# Editing a minibinder against NuoE

The target was bacterial NADH-quinone oxidoreductase subunit NuoE.

Target sequence: MDIETINRILEKFPDEPGNLMGILHEVQNHFRYLPEEELRYISKKRGVPITQIYSIATFYNRFSLKPKGKHLICVCMGTGCHVKGADKVLEEIERELDIGVGETTDDLRFTLEEVGCLGACSLAPAVCIDEEIHGPVGPKEVGKLLEKYQ

Starting binder: GPSFEEEMFLLMERMDIMLTALNKGDMKRFEKLRKEFYKNIVRIHRKFPSEKALQEFIKRFNKLMKELLN

The predicted pose of the binder on its target:
């Protein structure tokens, strides 16, 4: 736990209701997510129940309670892509990375996200990594695709 | 004026204030802030009527209020 960083953040915000959002925003900017130990420390220092902190953190979609990977993988799961085997591509990515949708690899290299339609159904099955769209991608091509992203 | 994202951030700050009143047992202040919270939702909806994220926020908020108030 990085107490010195949290104390510097807390010094910027008066101990008043309404400042939790600013505090969490600074924590998110520094750590790229909201670490549990740091949130519990804030709860104790400010007398805010941990349940209130988690309610705020889960309501605001810009906050993350888990670290994200260096590369974000999105698989198009729209109806047109699904018919062309996007589910098989998704399954192969899960197997190669040993993670499920919404999860991050242990080495923090990839986070796997599912999306509905990427607007690239003509490229189906479509896989987007770091805003770069790849398609058609079959299950056998997943391994080489992922190797391009260190 | 404020963007949709800025309005949502401000709305979350109001939720922090409202939940703090509830946690302190100040039910009169909590109810007043909850009514004001819904007024702000209506105002934001008028400014950004196409933002479906607000409708999902309202659904989650109503569920949270039901759980907190039994």
């Amino acid at each position: 736990m990085d107490i010195e960083t949290i104390n510097r953040i807390l010094e910027k915000f008066p101990d008043e209701p309404g400042n939790l959002m600013g505090i969490l925003h600074e924590v998110q900017n520094h750590f790229r997510y909201l670490p549990e130990e740091e949130l519990r420390y804030i709860s104790k220092k400010r007398g805010v129940p941990i349940t209130q902190i988690y309610s705020i953190a889960t309501f605001y979609n810009r906050f993350s309670l888990k670290p994200k990977g260096k590369h974000l993988i999105c698989v198009c799961m729209g109806t047109g892509c699904h018919v062309k085997g996007a589910d098989k591509v998704l399954e192969e990515i899960e197997r190669e990375l040993d993670i499920g949708v919404g999860e991050t690899t242990d080495d923090l290299r990839f986070t796997l996200e599912e999306v509905g339609c990427l607007g690239a159904c003509s490229l189906a099955p479509a896989v987007c990594i770091d805003e770069e769209i790849h398609g058609p991608v079959g299950p056998k091509e997943v391994g080489k695709l992922l190797e391009k992203y260190q | 004026g404020p963007s949709f994202e800025e309005e949502m951030f401000l709305l979350m700050e109001r939720m922090d204030i409202m939940l703090t009143a509830l946690n302190k047992g100040d039910m009169k202040r909590f109810e007043k802030l909850r009514k004001e919270f819904y007024k702000n939702i209506v105002r934001i909806h008028r400014k950004f009527p196409s933002e479906k994220a607000l409708q999902e926020f309202i659904k989650r908020f109503n569920k949270l209020m039901k759980e907190l108030l039994n």

All structures and effects on binding were computed with a model, and none was measured.

## Round 1: p.Phe57Arg

Phe57, in binder helix 3, lay against target Phe59. Arginine was predicted to bind worse than the starting design, the first reference. The model could not place the variant reliably, but a charged group probably made a poor substitute for an aromatic neighbour.

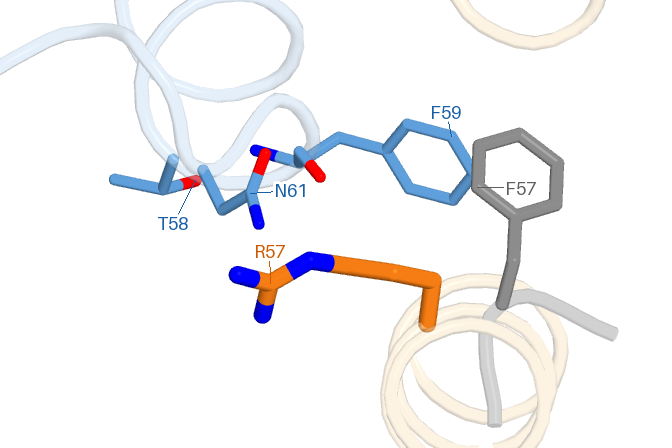
Binder edit p.Phe57Arg is shown with the old side chain gray, the new one orange, and target Thr58, Phe59 and Asn61 blue. These views use one predicted model apiece and draw its polar contacts as dashes; the text follows the consensus of the predictions, so the two can differ.

## Round 2: p.Glu13Asp

Glu13, in binder helix 1, touched target Met21. Predicted binding was far weaker with aspartate. No dependable pose emerged, but since the charge was conserved, the shorter reach or poorer helix propensity may have mattered.

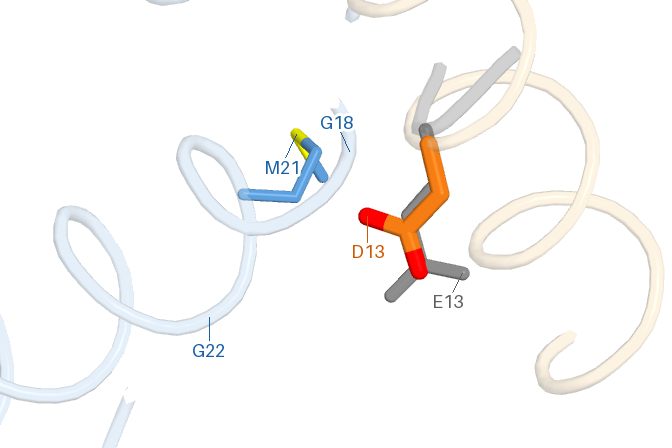
Edit p.Glu13Asp is shown with target Gly18, Met21 and Gly22.

## Round 3: p.Arg60Met

From binder helix 3, Arg60 hydrogen-bonded to the backbone of target Thr58 and Phe59 and leaned on Phe59. Methionine was predicted to destabilize the complex severely. Its contacts were uncertain, but its side chain cannot donate those hydrogen bonds, a likely part of the cost.

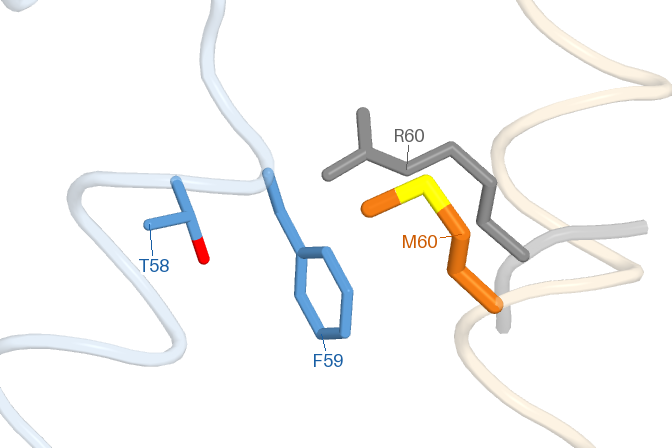
Edit p.Arg60Met is shown with target Thr58 and Phe59.

## Round 4: p.Glu5Met/p.Phe9Trp/p.Phe57Val

In binder helix 1, Glu5 formed a salt bridge with target Arg62, and Phe9 met target Met21, His25 and Tyr60. Binder Phe57 touched target Phe59. The combination was expected to reduce affinity. The pose was unresolved, and lost charge pairing or altered aromatic packing could each have contributed.

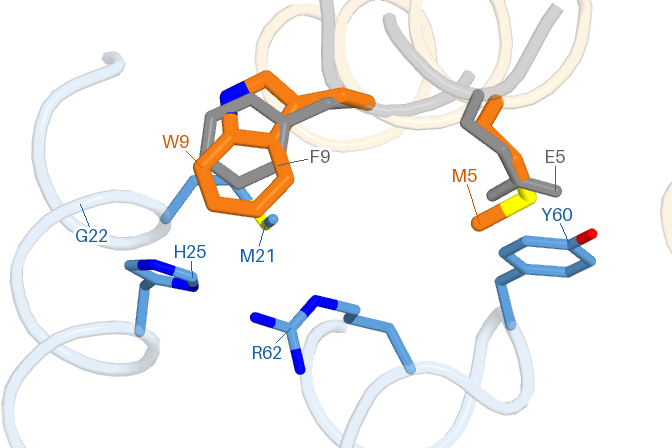
Edits p.Phe9Trp/p.Glu5Met are shown with target Met21, His25, Tyr60 and Arg62.

## Round 5: p.Met12Val

Met12, in binder helix 1, sat among target Met21, Ile56, Phe59 and Tyr60. Valine left predicted binding about unchanged, so the reference stayed. It reached the same residues, suggesting that a smaller hydrophobic group sufficed. Elsewhere, binder Asp16 gained contact with target Ile56, and binder Arg60 a hydrogen bond to target Thr58.

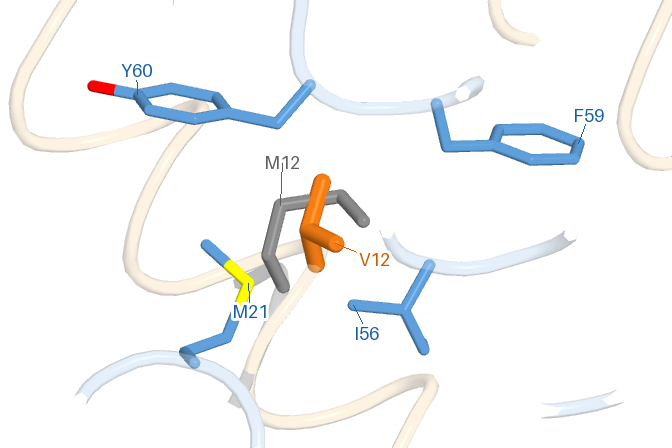
Edit p.Met12Val is shown with target Met21, Ile56, Phe59 and Tyr60.

## Round 6: p.Phe9Met

Binder Phe9 nestled against target Met21, His25 and Tyr60. By the model, the methionine variant was less likely to bind. Its placement was unreliable, but a flexible chain plausibly matched the target's rings less well than a flat aromatic one.

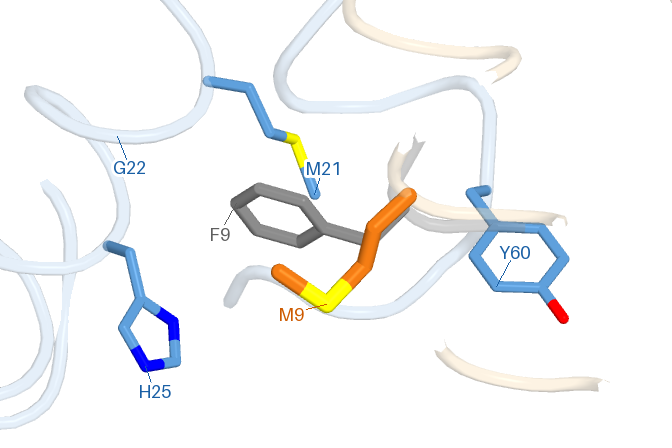
Edit p.Phe9Met is shown with target Met21, His25 and Tyr60.

## Round 7: p.Met12Trp

Binder Met12 occupied the hydrophobic patch of target Met21, Ile56, Phe59 and Tyr60. Tryptophan was predicted to bind much worse. No trustworthy contacts were obtained, though the tolerance for valine suggests that the indole was too bulky.

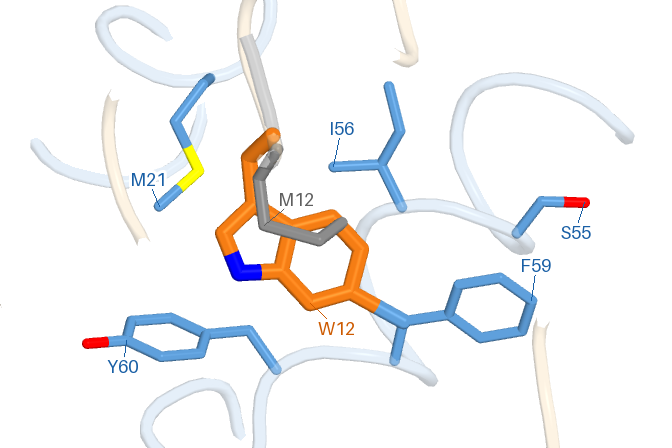
Edit p.Met12Trp is shown with target Met21, Ile56, Phe59 and Tyr60.

## Round 8: p.Leu19Lys

Leu19, in binder helix 1, rested against target Gln52. Lysine was expected to reduce affinity sharply. The binding mode became uncertain. Perhaps the charge disturbed Gln52, which also hydrogen-bonded to binder Asp16, Thr20 and Asn23 in the reference.

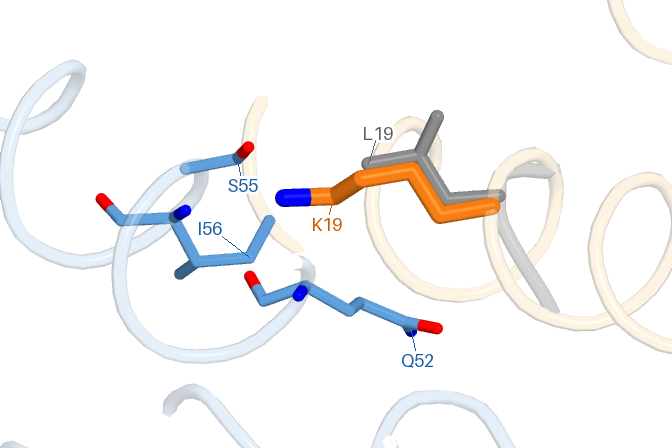
Edit p.Leu19Lys is overlaid on the reference pose with target Gln52, Ser55 and Ile56.

## Round 9: p.Glu5Arg/p.Glu13Arg/p.Arg60Trp

Binder Glu5 paired with target Arg62, binder Glu13 touched target Met21, and binder Arg60 held the target backbone at Thr58 and Phe59. Predicted binding became far weaker. The model settled on no clear arrangement. Repulsion from Arg62 and lost hydrogen bonds were plausible causes, but could not be separated.

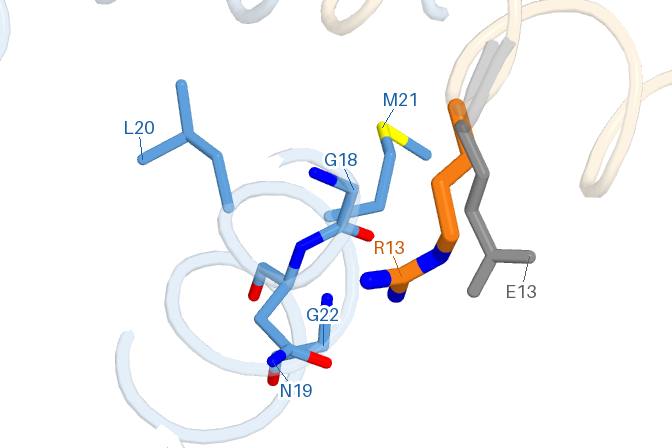
Edit p.Glu13Arg is overlaid on the reference pose with target Gly18 through Gly22.

## Round 10: p.Glu5Tyr/p.Ile17Ser/p.Arg60Met

Ile17, in binder helix 1, covered target loop residues Pro17 and Gly18, while binder Glu5 and Arg60 made their salt bridge and backbone bonds. These edits were predicted to destabilize the complex greatly. New contacts could not be assigned. Since p.Arg60Met was very costly alone, the result said little about the other two.

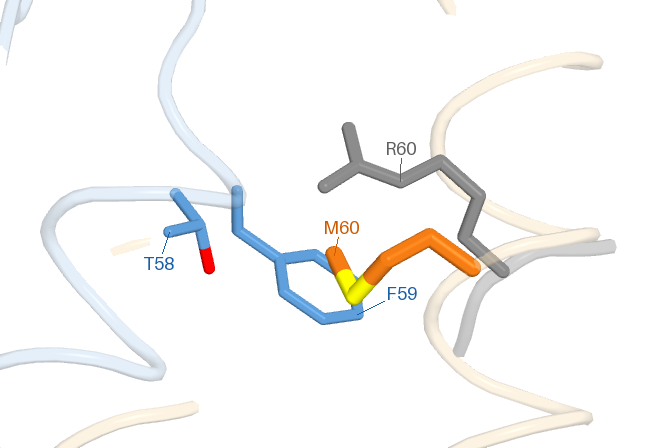
Edit p.Arg60Met is overlaid on the reference pose with target Thr58 and Phe59.

## Round 11: p.Leu64Val

Leu64, in binder helix 3, also bordered target Phe59. With valine, the design was predicted to bind worse. Its pose was doubtful, but a shorter, beta-branched residue may have missed the ring or suited the helix less well.

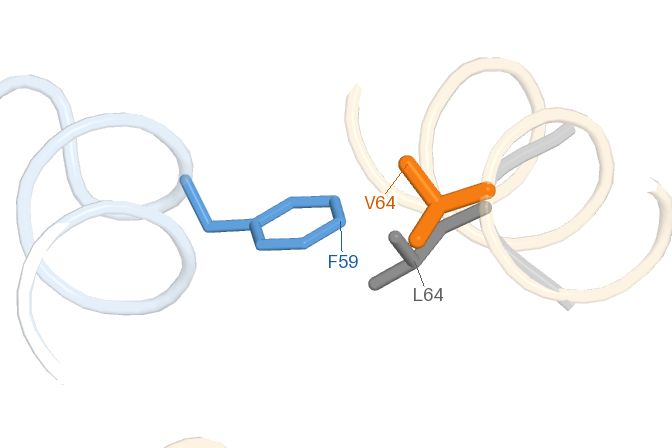
Edit p.Leu64Val is shown with target Phe59.

## Round 12: p.Glu5Asp/p.Phe48His/p.Glu67Asn

Binder Glu5 paired with target Arg62, whereas binder Phe48 (helix 2) and Glu67 (helix 3) had no consistent target partner. The combination was expected to enhance affinity and became the reference. Asp5 kept the salt bridge, and neither His48 nor Asn67 picked up a lasting contact. The contacts did not explain the gain, and no single edit could be credited.

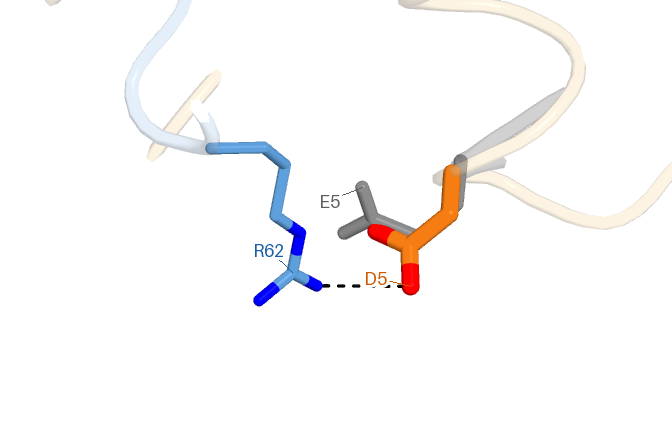
Edit p.Glu5Asp is shown with target Arg62.

## Round 13: p.Glu13Met/p.Asn23Ser/p.Arg60Met

In binder helix 1, Glu13 touched target Met21 and Asn23 hydrogen-bonded to target Gln52. Binder Arg60 still engaged target Thr58 and Phe59. The model rated the variant far less likely to bind than the new reference. It gave no reliable geometry, and p.Arg60Met again could have accounted for the loss by itself.

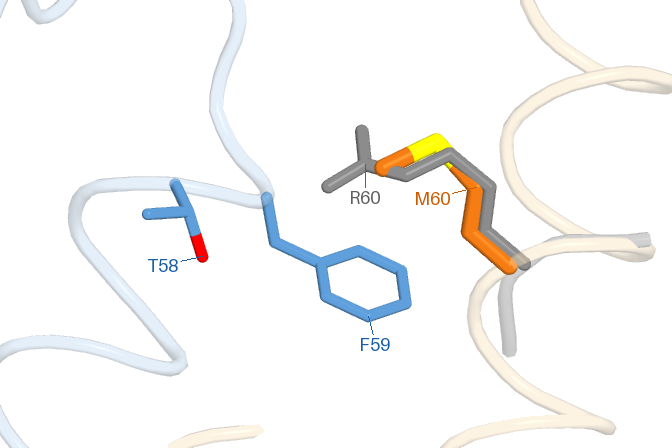
Edit p.Arg60Met is overlaid on the reference pose with target Thr58 and Phe59.

## Round 14: p.Glu13Asn/p.Leu19Arg/p.Arg60Lys

Binder Glu13 and Leu19 contacted target Met21 and Gln52 respectively, and binder Arg60 bonded to the target backbone. Predicted binding was much weaker. The interface was poorly defined, but shortening residue 13 and making residue 19 positive both echoed earlier losses. Whether lysine could replace Arg60 remained open.

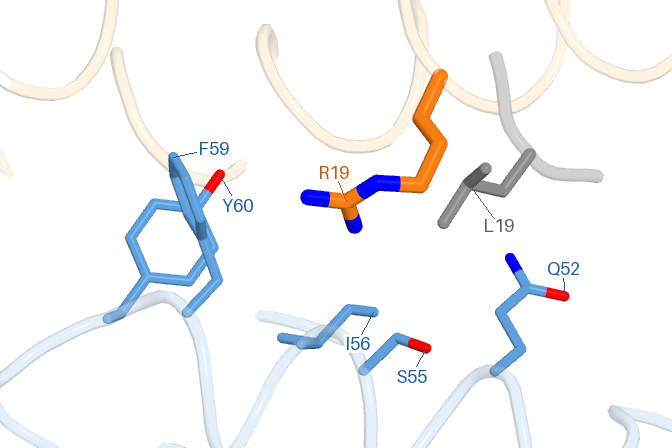
Edit p.Leu19Arg is shown with target Gln52, Ser55 and Ile56.

## Round 15: p.Phe9Tyr/p.Asp16Arg/p.Arg60Asn

Asp16, in binder helix 1, hydrogen-bonded to target Gln52 and the backbone of target Gly18 and Leu20. Binder Phe9 met target Met21, His25 and Tyr60, and binder Arg60 held target Thr58 and Phe59. The variant was predicted to bind far worse. It could not be positioned with confidence. Arginine probably fitted badly where a small carboxylate had accepted backbone hydrogen bonds, though the other edits may have shared the blame.

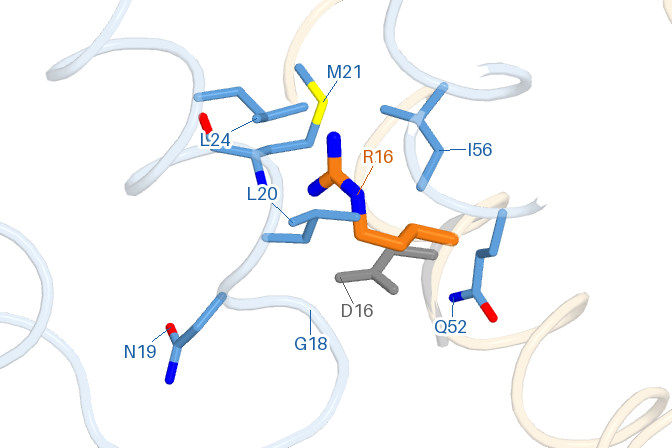
Edit p.Asp16Arg is overlaid on the reference pose with target Gly18, Asn19, Leu20 and Gln52.

## Round 16: p.Arg60Val

Binder Arg60 supplied both packing against target Phe59 and backbone hydrogen bonds to Thr58 and Phe59. Valine was expected to reduce affinity. It kept the packing but lost the bonds, supporting a role for arginine's polar tip. The contacts did not reveal why methionine had cost more against the earlier reference.

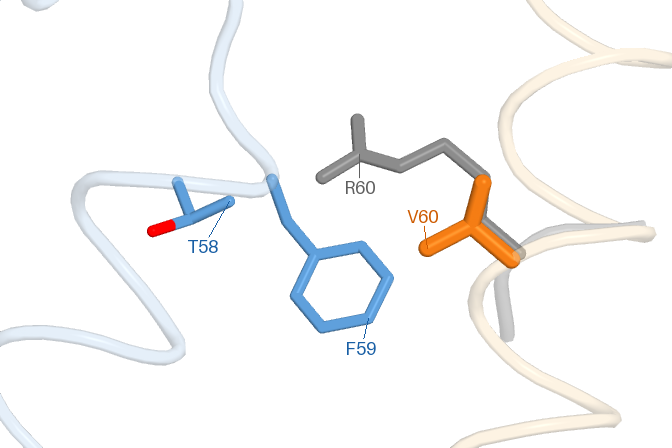
Edit p.Arg60Val is shown with target Thr58 and Phe59.

## Round 17: p.Pro49Ala

Binder Pro49 lay in a loop without persistent target contact. Alanine was predicted to stabilize the complex greatly and was carried forward. Ala49 had no regular partner either, but binder Asp16 gained a hydrogen bond to the backbone of target Asn19, and binder Asn23 regained contact with the target's own Pro49. Binder Arg60 lost its bond to the backbone of target Thr58. Removing proline's constraint may have let the helices settle differently.

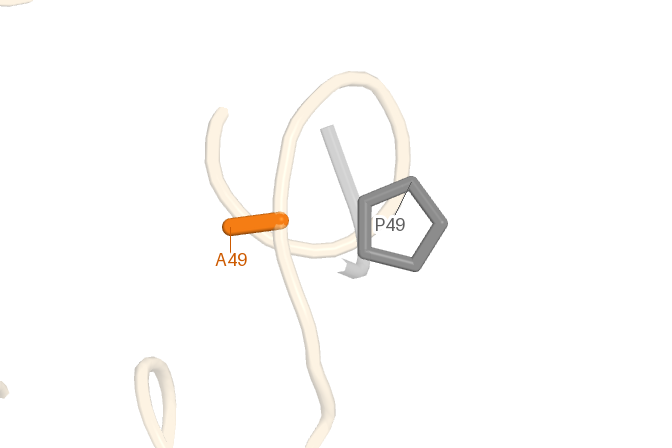
Edit p.Pro49Ala is shown with the old binder overlaid on the new pose and no target residue near enough to draw.

## The final design and what the predictions favor

The best design carried p.Glu5Asp/p.Phe48His/p.Pro49Ala/p.Glu67Asn. It had a confidently modelled interface and far stronger predicted binding than the start.

Final binder: GPSFDEEMFLLMERMDIMLTALNKGDMKRFEKLRKEFYKNIVRIHRKHASEKALQEFIKRFNKLMKNLLN

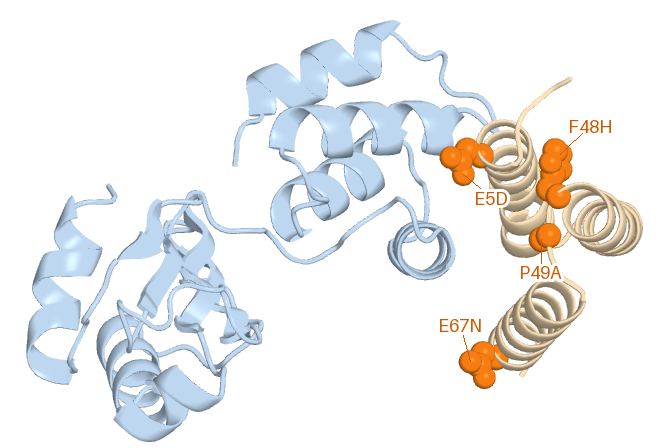
The final complex is shown with the target pale blue, the binder pale orange, and side chains that differ from the start as orange spheres.

The predictions favored hydrophobic cover for target Met21, Ile56, Phe59 and Tyr60. On the binder, that meant phenylalanine at 9, methionine or valine at 12, and Phe57 and Leu64 around target Phe59, alongside the untested Met15 and Phe61.

Around that core, the favored binder kept Arg60 for the target backbone, Glu13 beside target Met21, and an acid at 5 facing target Arg62. Binder Asp16 and Ile17 engaged the target's Pro17 to Leu20 stretch, and binder Leu19, Thr20 and Asn23 surrounded target Gln52, although of these five only Leu19 was tested alone.

The model disfavored tryptophan at binder position 12, positive charge at 19 or 57, shorter side chains at 13 or 64, and nonpolar replacements at 60. It favored keeping the interface chemistry intact while replacing a loop proline outside the interface.